Q: The target is a PTS system protein from Bacillaceae, possibly a single domain of it: MKNILLACSSGMSTSLLVTKMEEVAKEQGIEVNIWAVGQDKAQTEMEKADVLLIGPQMRFMKKKFEKMASEYNLPLDVIDPVAYGRVDGKAVLNKALELIGD

The starting minibinder is: SAKEALKEYIRAEHELARFYVRQAELEYIPFHVADFIKLMSPYLLERDVRRFFRMAGRARTREEFLRLLDIIKERLIRRAN

Computed backbone of the complex, before any changes:
């Protein structure tokens, strides 16, 4: 089970992106748990996560999230804005798996 | 200043929304535009928010969506002054 946390502004595009990621994971036979939270809840949810993906709208917070995430040795990165805009679930899922290191 | 910080925020989010609209296949564009309207709604009159959603529902081309984003930005900047 791979626990993938998204820190995003929330909205229909993020919900659609999560759905696309889940579809790709199912096709690849990978068990995932993917959820999105806003800025205020990101820190409290990090303990449950194997990786944090930061929405491009929060890109300026990467260093702040890195400080919070260091306690849990939690890998993270900002979602590629091209992939986010295209709602490219495969590209975003593959990045998450790459960061996890499996 | 608080006013200038808000305007810079609006410009940055508008630029990102335009970037998404340029990248997306046409069927996904309305989601990005709707998210921008929702994100900016605290800075708009409720009647303007409803009007912009209606305009988004009528738009059919990438250029129409890009123009709508520009119209919304102009309203936001004017109100922030």
């Amino acid at each position: 089970m791979k626990n993938i946390l998204l820190a995003c502004s929330s909205g229909m595009s993020t919900s659609l992106l999560v759905t696309k990621m889940e579809e790709v994971a199912k096709e690849q036979g990978i068990e995932v748990n993917i959820w999105a939270v806003g800025q205020d809840k990101a820190q409290t949810e990090m303990e449950k996560a194997d990786v944090l993906l930061i929405g491009p709208q929060m890109r300026f917070m990467k260093k702040k999230f890195e400080k919070m995430a260091s306690e849990y040795n939690l890998p993270l990165d900002v979602i590629d804005p091209v992939a986010y805009g295209r709602v490219d679930g495969k590209a975003v899922l593959n990045k998450a798996l790459e960061l996890i290191g499996d | 200043s608080a006013k200038e910080a808000l305007k810079e925020y609006i410009r940055a989010e508008h630029e990102l929304a335009r970037f998404y609209v340029r990248q997306a296949e046409l069927e996904y564009i309305p989601f990005h535009v709707a998210d921008f309207i929702k994100l900016m709604s605290p800075y708009l009159l409720e009647r303007d928010v409803r009007r912009f959603f209606r305009m988004a529902g009528r738009a059919r081309t990438r250029e129409e969506f890009l123009r709508l984003l520009d119209i919304i930005k102009e309203r936001l900047i004017r109100r922030a002054n």

Every structure and binding outcome here comes from computation, and none from measurement.

The first design combines L16Y, Q23Y and A24D in the binder. L16, on the first helix, rests against the target's P56 and Q57, while Q23 grazes target V82 and R86, and loop residue A24 grazes target G85 and R86. What happens?

A: Together they are predicted to destabilize the complex greatly. No reliable binding pose emerges, so the loss cannot be traced to one replacement. The starting design remains the running best.

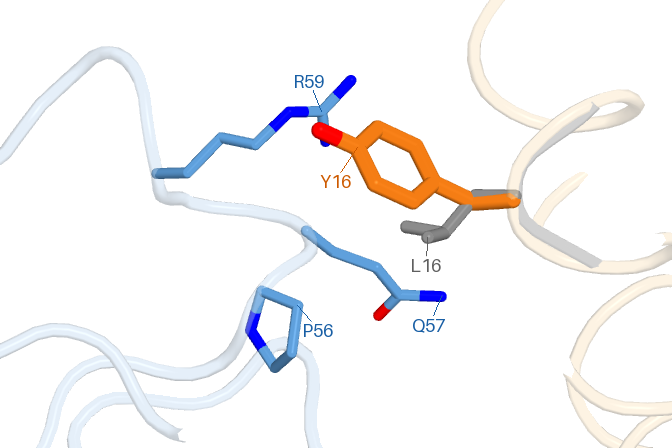
L16Y, with the variant laid onto the earlier pose near target P56, Q57 and R59; old side chains are gray, new ones orange and target residues blue. Each close-up shows one of several predicted models, with close polar atoms joined by dashes; the text counts only contacts that most of the models share.

Q: What about Y20A, F31A and D35N? Y20 lies against target P56, P81, Y84 and G85. On the second helix, F31 covers target M12 and L16, and D35 hydrogen-bonds to target S13 and the backbone of M12 and S13.

A: This design is also predicted to destabilize the complex severely, leaving no trustworthy pose. Losing two rings and a charge suited to backbone NH groups could all matter, but the effects cannot be separated.

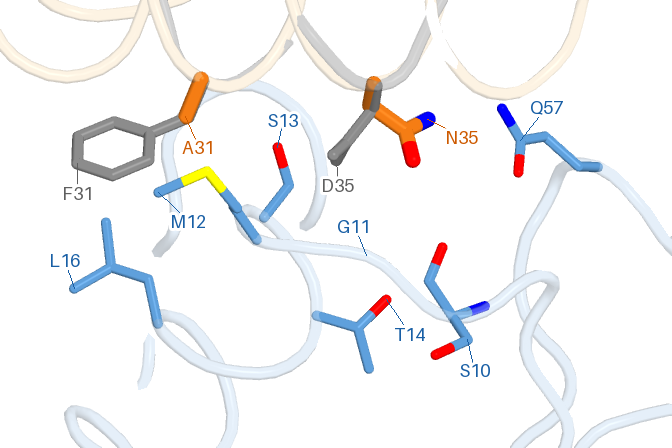
D35N and F31A, with the variant laid onto the earlier pose near target G11, M12, S13 and L16.

Q: Another design has E13K, F19V and A24P. E13 brushes target Q57, F19 sits against target P81 and V82, and A24 lightly touches target G85 and R86.

A: The prediction is a strongly destabilized complex with no dependable pose. A reversed charge, a lost ring and a constrained backbone are all possible causes.

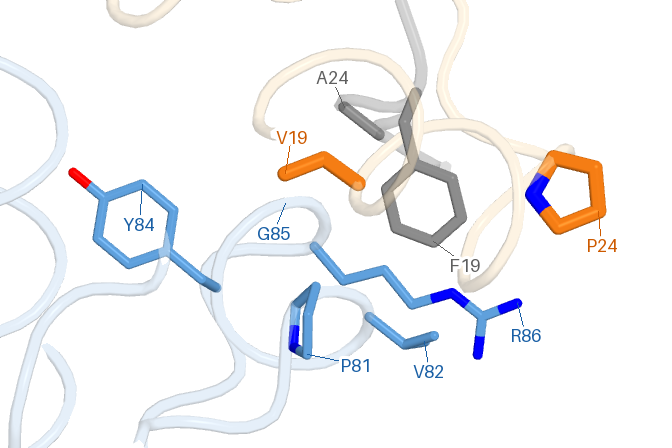
F19V and A24P, with the variant laid onto the earlier pose near target P81, V82, G85 and R86.

Q: How does L16I fare alone, where the binder's leucine meets target P56 and Q57?

A: It is predicted to destabilize the complex sharply, and the binder finds no convincing placement. Isoleucine is as large as leucine but branches nearer the backbone, which suggests that shape matters here.

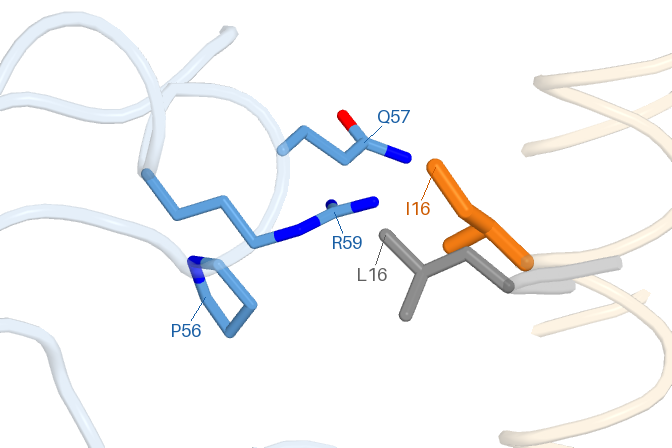
L16I beside target P56, Q57 and R59.

Q: And A24E, replacing the loop alanine that skims target G85 and R86?

A: A large destabilization of the complex is predicted, again without a reliable pose. Glutamate might seem a natural partner for target R86, but this turn between the helices may not accommodate a long, charged side chain.

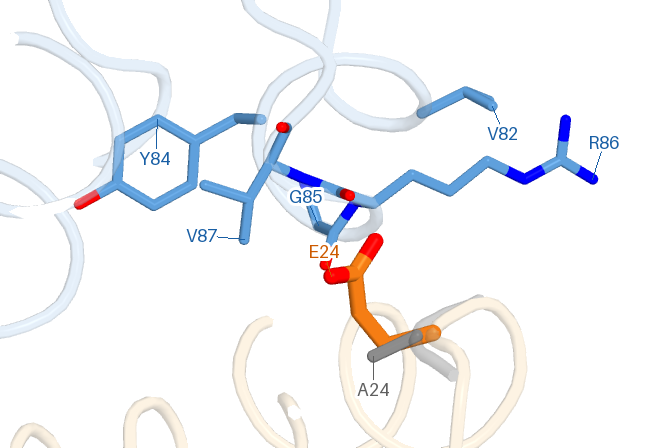
A24E, with the variant laid onto the earlier pose near target G85, R86 and V87.

Q: What do A12D, F31Y and L39M do together? A12 has no consistent target contact, and L39 just reaches target Q57. F31 covers target M12 and L16, with a backbone hydrogen bond to target S13.

A: They are predicted to stabilize the complex, and this design becomes the running best. Y31 keeps the old contacts and also presses against target S13, M39 settles onto target Q57, and the binder's Q23 now rests on target G85. D12 still has no steady partner. Fuller packing probably helps, though this design alone cannot assign the credit.

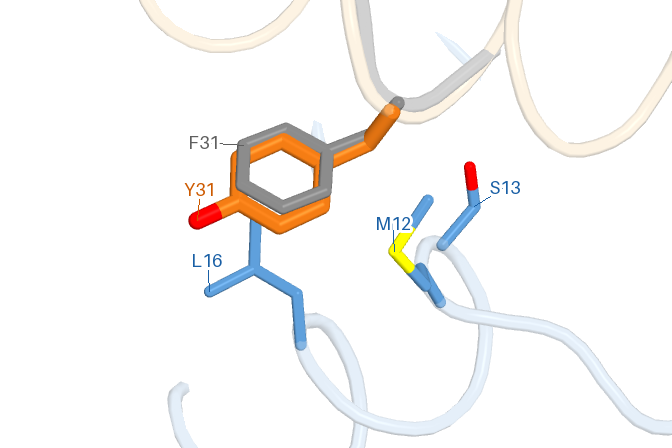
F31Y beside target M12, S13 and L16.

Q: From there, what does Y28W do? The tyrosine, on the second helix, lies against target L16, K20 and V87 and hydrogen-bonds to that lysine.

A: It is predicted to destabilize the complex. Tryptophan touches the same residues but loses the hydrogen bond. Tyrosine likely suits this patch because its ring covers nonpolar surface while its hydroxyl can meet the lysine's amino group.

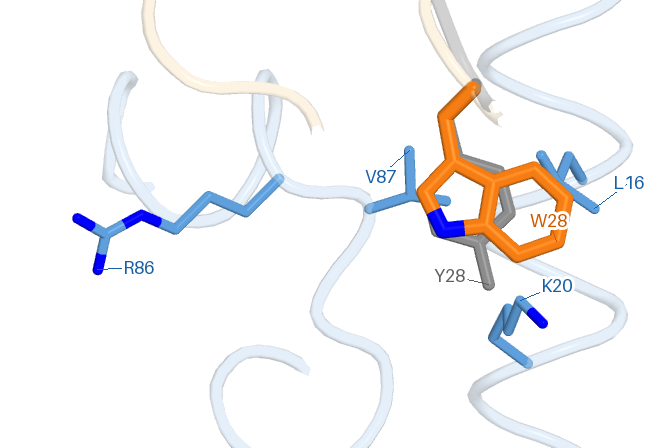
Y28W beside target L16, K20 and V87.

Q: Y31F restores the original residue, where tyrosine touches target M12, S13 and L16. What follows?

A: The reversal is predicted to destabilize the complex. Phenylalanine keeps the backbone hydrogen bond but no longer packs against target S13. Since D12 and M39 stay in place, this indicates that Y31 contributes to the earlier gain, perhaps through a closer fit. It stays.

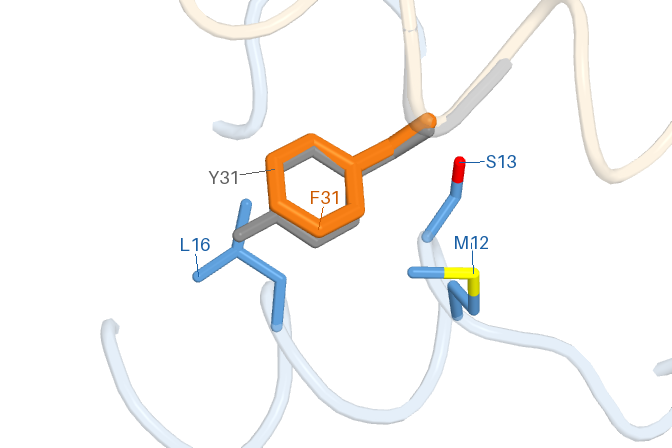
Y31F beside target M12, S13 and L16.

Q: What about A24G, which removes the methyl group in light contact with target G85 and R86?

A: The complex is predicted to be greatly destabilized. Glycine still grazes both residues and the binder's Y28 gains contact with target R86, but neighboring Q23 loses its packing on target G85 and a hydrogen bond to R86. With both glycine and glutamate faring badly, alanine may be holding the turn in a shape that positions Q23.

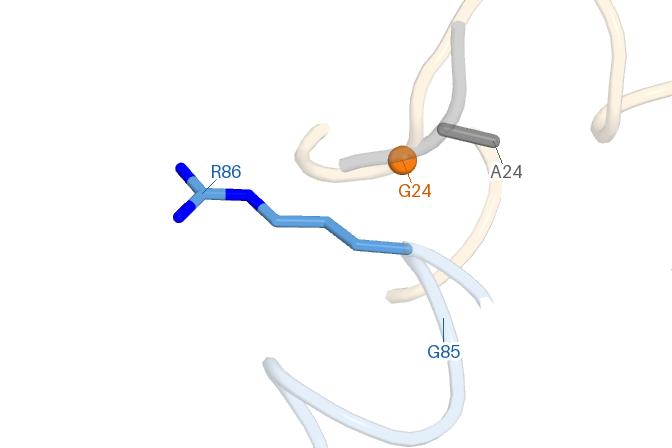
A24G beside target G85 and R86.

Q: How does Q23Y do by itself? In the running best, this glutamine at the end of the first helix rests on target G85 and hydrogen-bonds to target R86.

A: It is predicted to destabilize the complex heavily, with no credible pose. A rigid ring probably cannot reproduce glutamine's combination of close packing and a well-placed amide.

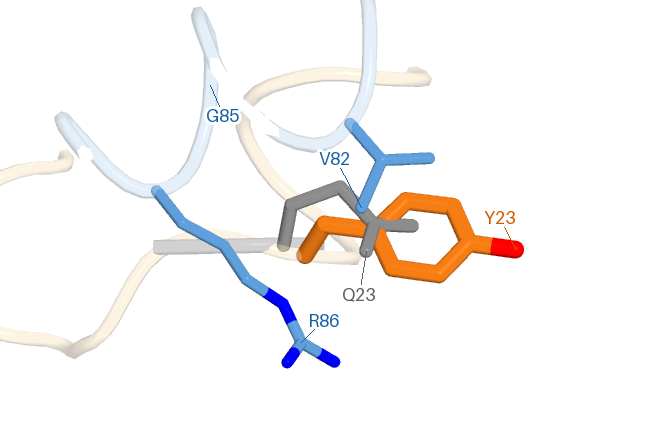
Q23Y beside target V82, G85 and R86.

Q: And Q23M, replacing that same glutamine against target G85 and R86?

A: This too is predicted to destabilize the complex greatly, and no pose is dependable. Methionine is flexible and similar in size, so bulk alone seems an unlikely explanation. Both replacements remove the amide, pointing to the bond with target R86.

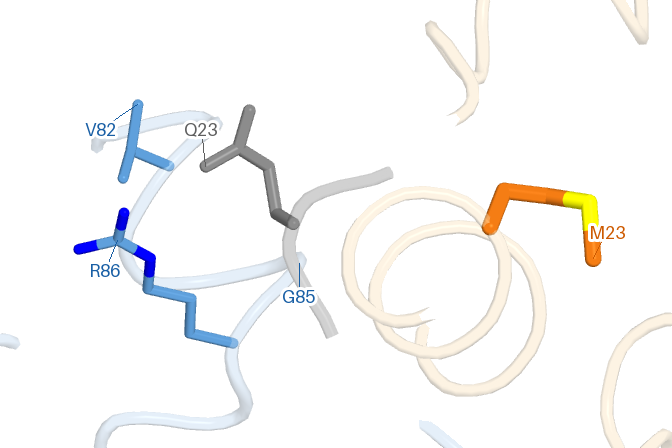
Q23M, with the variant laid onto the earlier pose near target V82, G85 and R86.

Q: What happens with L16V, at the leucine lying against target P56 and Q57?

A: Valine is predicted to destabilize the complex. It loses target P56 and only brushes Q57, while the binder's Y31 and H32 lose their hydrogen bonds to target S13. Like isoleucine, it branches early, and a poor fit here may shift how the second helix sits.

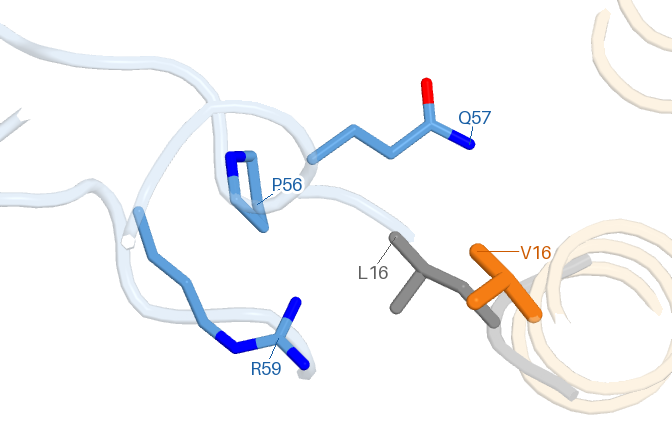
L16V beside target P56, Q57 and R59.

Q: Consider Y28L, Y31H and A34L, all on the second helix. Y28 contacts target L16, K20 and V87, Y31 contacts target M12, S13 and L16, and A34 grazes target M12.

A: The combination is predicted to destabilize the complex severely, and no reliable pose remains. Losing both tyrosines plausibly hurts, but the added bulk at position 34 could contribute too.

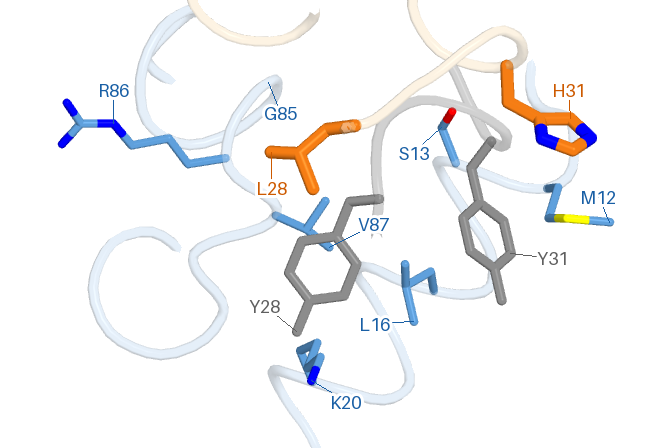
Y31H and Y28L near target M12, S13, L16, K20 and V87.

Q: What of F19W, Y20Q and Y31R? F19 meets target P81 and V82, Y20 meets target Y84 and G85, and Y31 meets target M12, S13 and L16.

A: They are predicted to destabilize the complex, and the binder adopts a different pose. W19 and R31 have no consistent target contact, while Q20 just touches target F60. Changing three rings at once probably undoes the nonpolar fit that sets the binder's orientation.

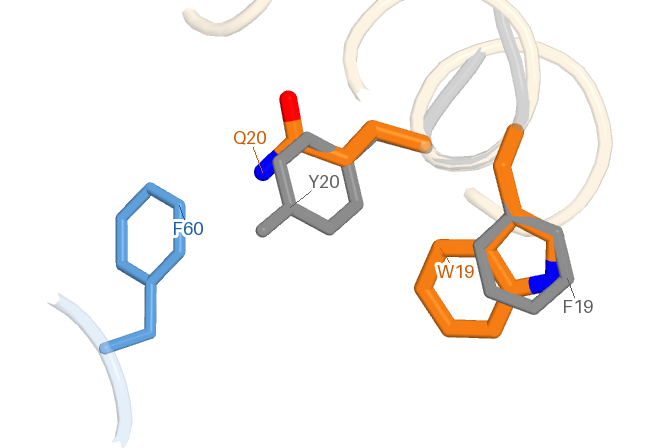
Y20Q and F19W, with the old binder laid onto the new pose near target F60.

Q: What does E13Q do, where the glutamate on the first helix only brushes target Q57?

A: It is predicted to stabilize the complex greatly, and this design becomes the running best. Q13 packs against target Q57 and hydrogen-bonds to its backbone. The binder's D12 also forms a salt bridge with target R59. An amide can donate a hydrogen bond, which charged glutamate cannot, and that may seat this stretch of helix so D12 reaches the arginine.

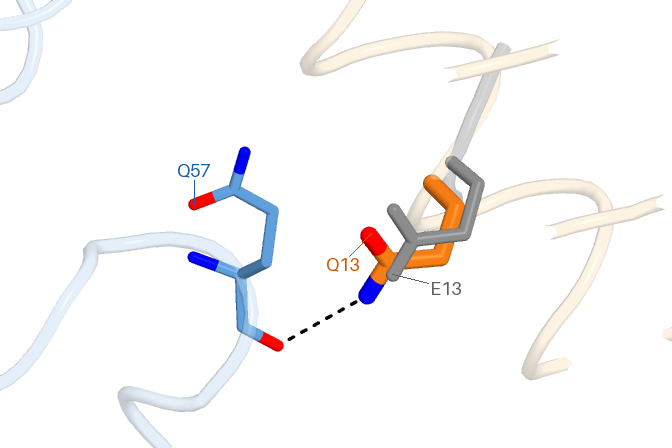
E13Q beside target Q57.

Q: On that design, how does Y31I fare? The tyrosine now lies against target M12 and L16.

A: The complex's predicted stability is essentially unchanged, so Y31 is kept. Isoleucine touches target M12 and S13, and the binder's H32 loses a hydrogen bond to that serine. Neither ring nor hydroxyl seems essential in this background. The contacts do not fully explain why isoleucine matches tyrosine when phenylalanine earlier fell short.

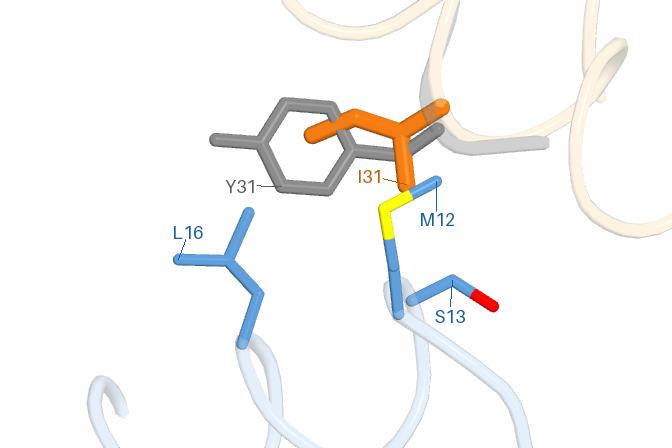
Y31I beside target M12, S13 and L16.

Q: And Y20F? This tyrosine now contacts target P56, Q57, P81, Y84 and G85, with a hydrogen bond to Q57.

A: Phenylalanine is predicted to stabilize the complex and is carried into the running best. It keeps all the packing and gives up the hydrogen bond, so the contacts alone do not explain the gain. Possibly burying a hydroxyl in this largely nonpolar site costs more than its bond repays.

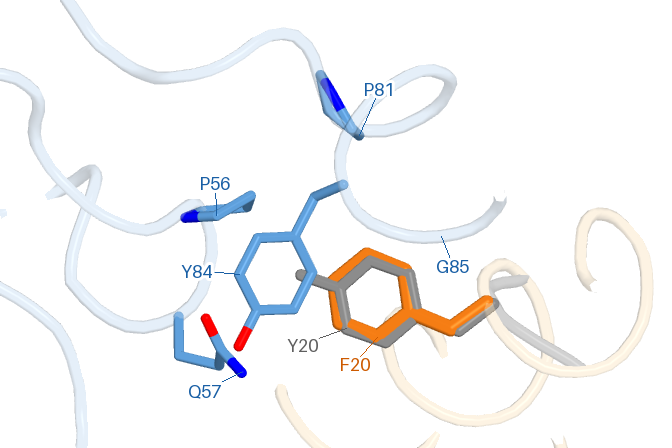
Y20F among target P56, Q57, P81, Y84 and G85.

Q: What about L16F, replacing the leucine against target P56 and Q57?

A: It is predicted to destabilize the complex, although the ring keeps both contacts and adds target R59. Smaller, equally sized and larger side chains all fare worse here, suggesting that leucine's particular shape matters more than extra contact.

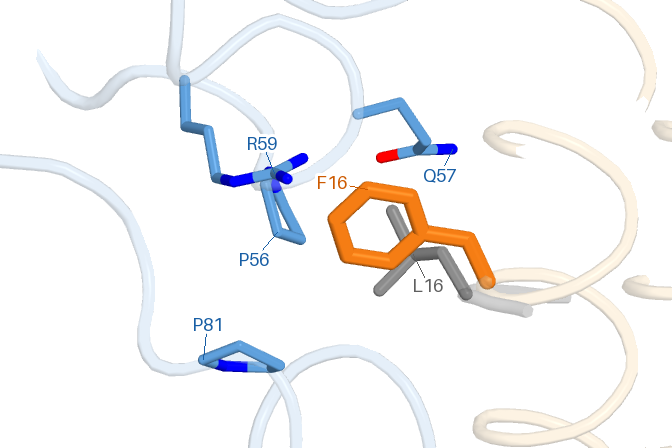
L16F beside target P56, Q57, R59 and P81.

Q: Which design is best overall?

A: The one carrying A12D, E13Q, Y20F, F31Y and L39M. It has a confidently modelled interface and is predicted to stabilize the complex greatly relative to the start. Its sequence is: SAKEALKEYIRDQHELARFFVRQAELEYIPYHVADFIKMMSPYLLERDVRRFFRMAGRARTREEFLRLLDIIKERLIRRAN

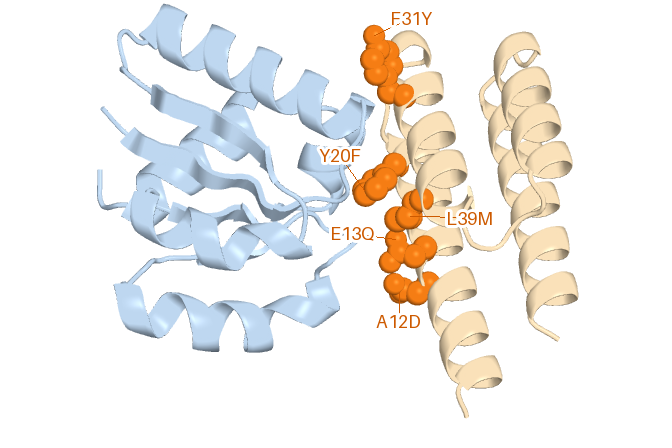
The whole final complex, with the target pale blue, the binder pale orange and side chains that differ from the start as orange spheres.

Q: What does this target want from a binder?

A: On the first helix, the predictions favor a nonpolar center: leucine at 16 against target P56 and Q57, and phenylalanine at 20 spanning target P56, P81, Y84 and G85. F19 adds cover over target P81 and V82. Polar residues flank this center, with glutamine at 13 bonding to target Q57's backbone, D12 pairing with target R59, and glutamine at 23 bonding to target R86. The turn favors alanine at 24.

On the second helix, they favor tyrosine at 28 for target K20 and its nonpolar neighbors, and tyrosine or isoleucine at 31 over target M12. H32 and D35 hydrogen-bond around target S13, and M39 rests on target Q57, though none of these three is tested alone.

The predictions argue against early branching or rings at 16, losing the amide at 23, glycine or glutamate at 24, tryptophan at 28, and replacing several interface rings at once.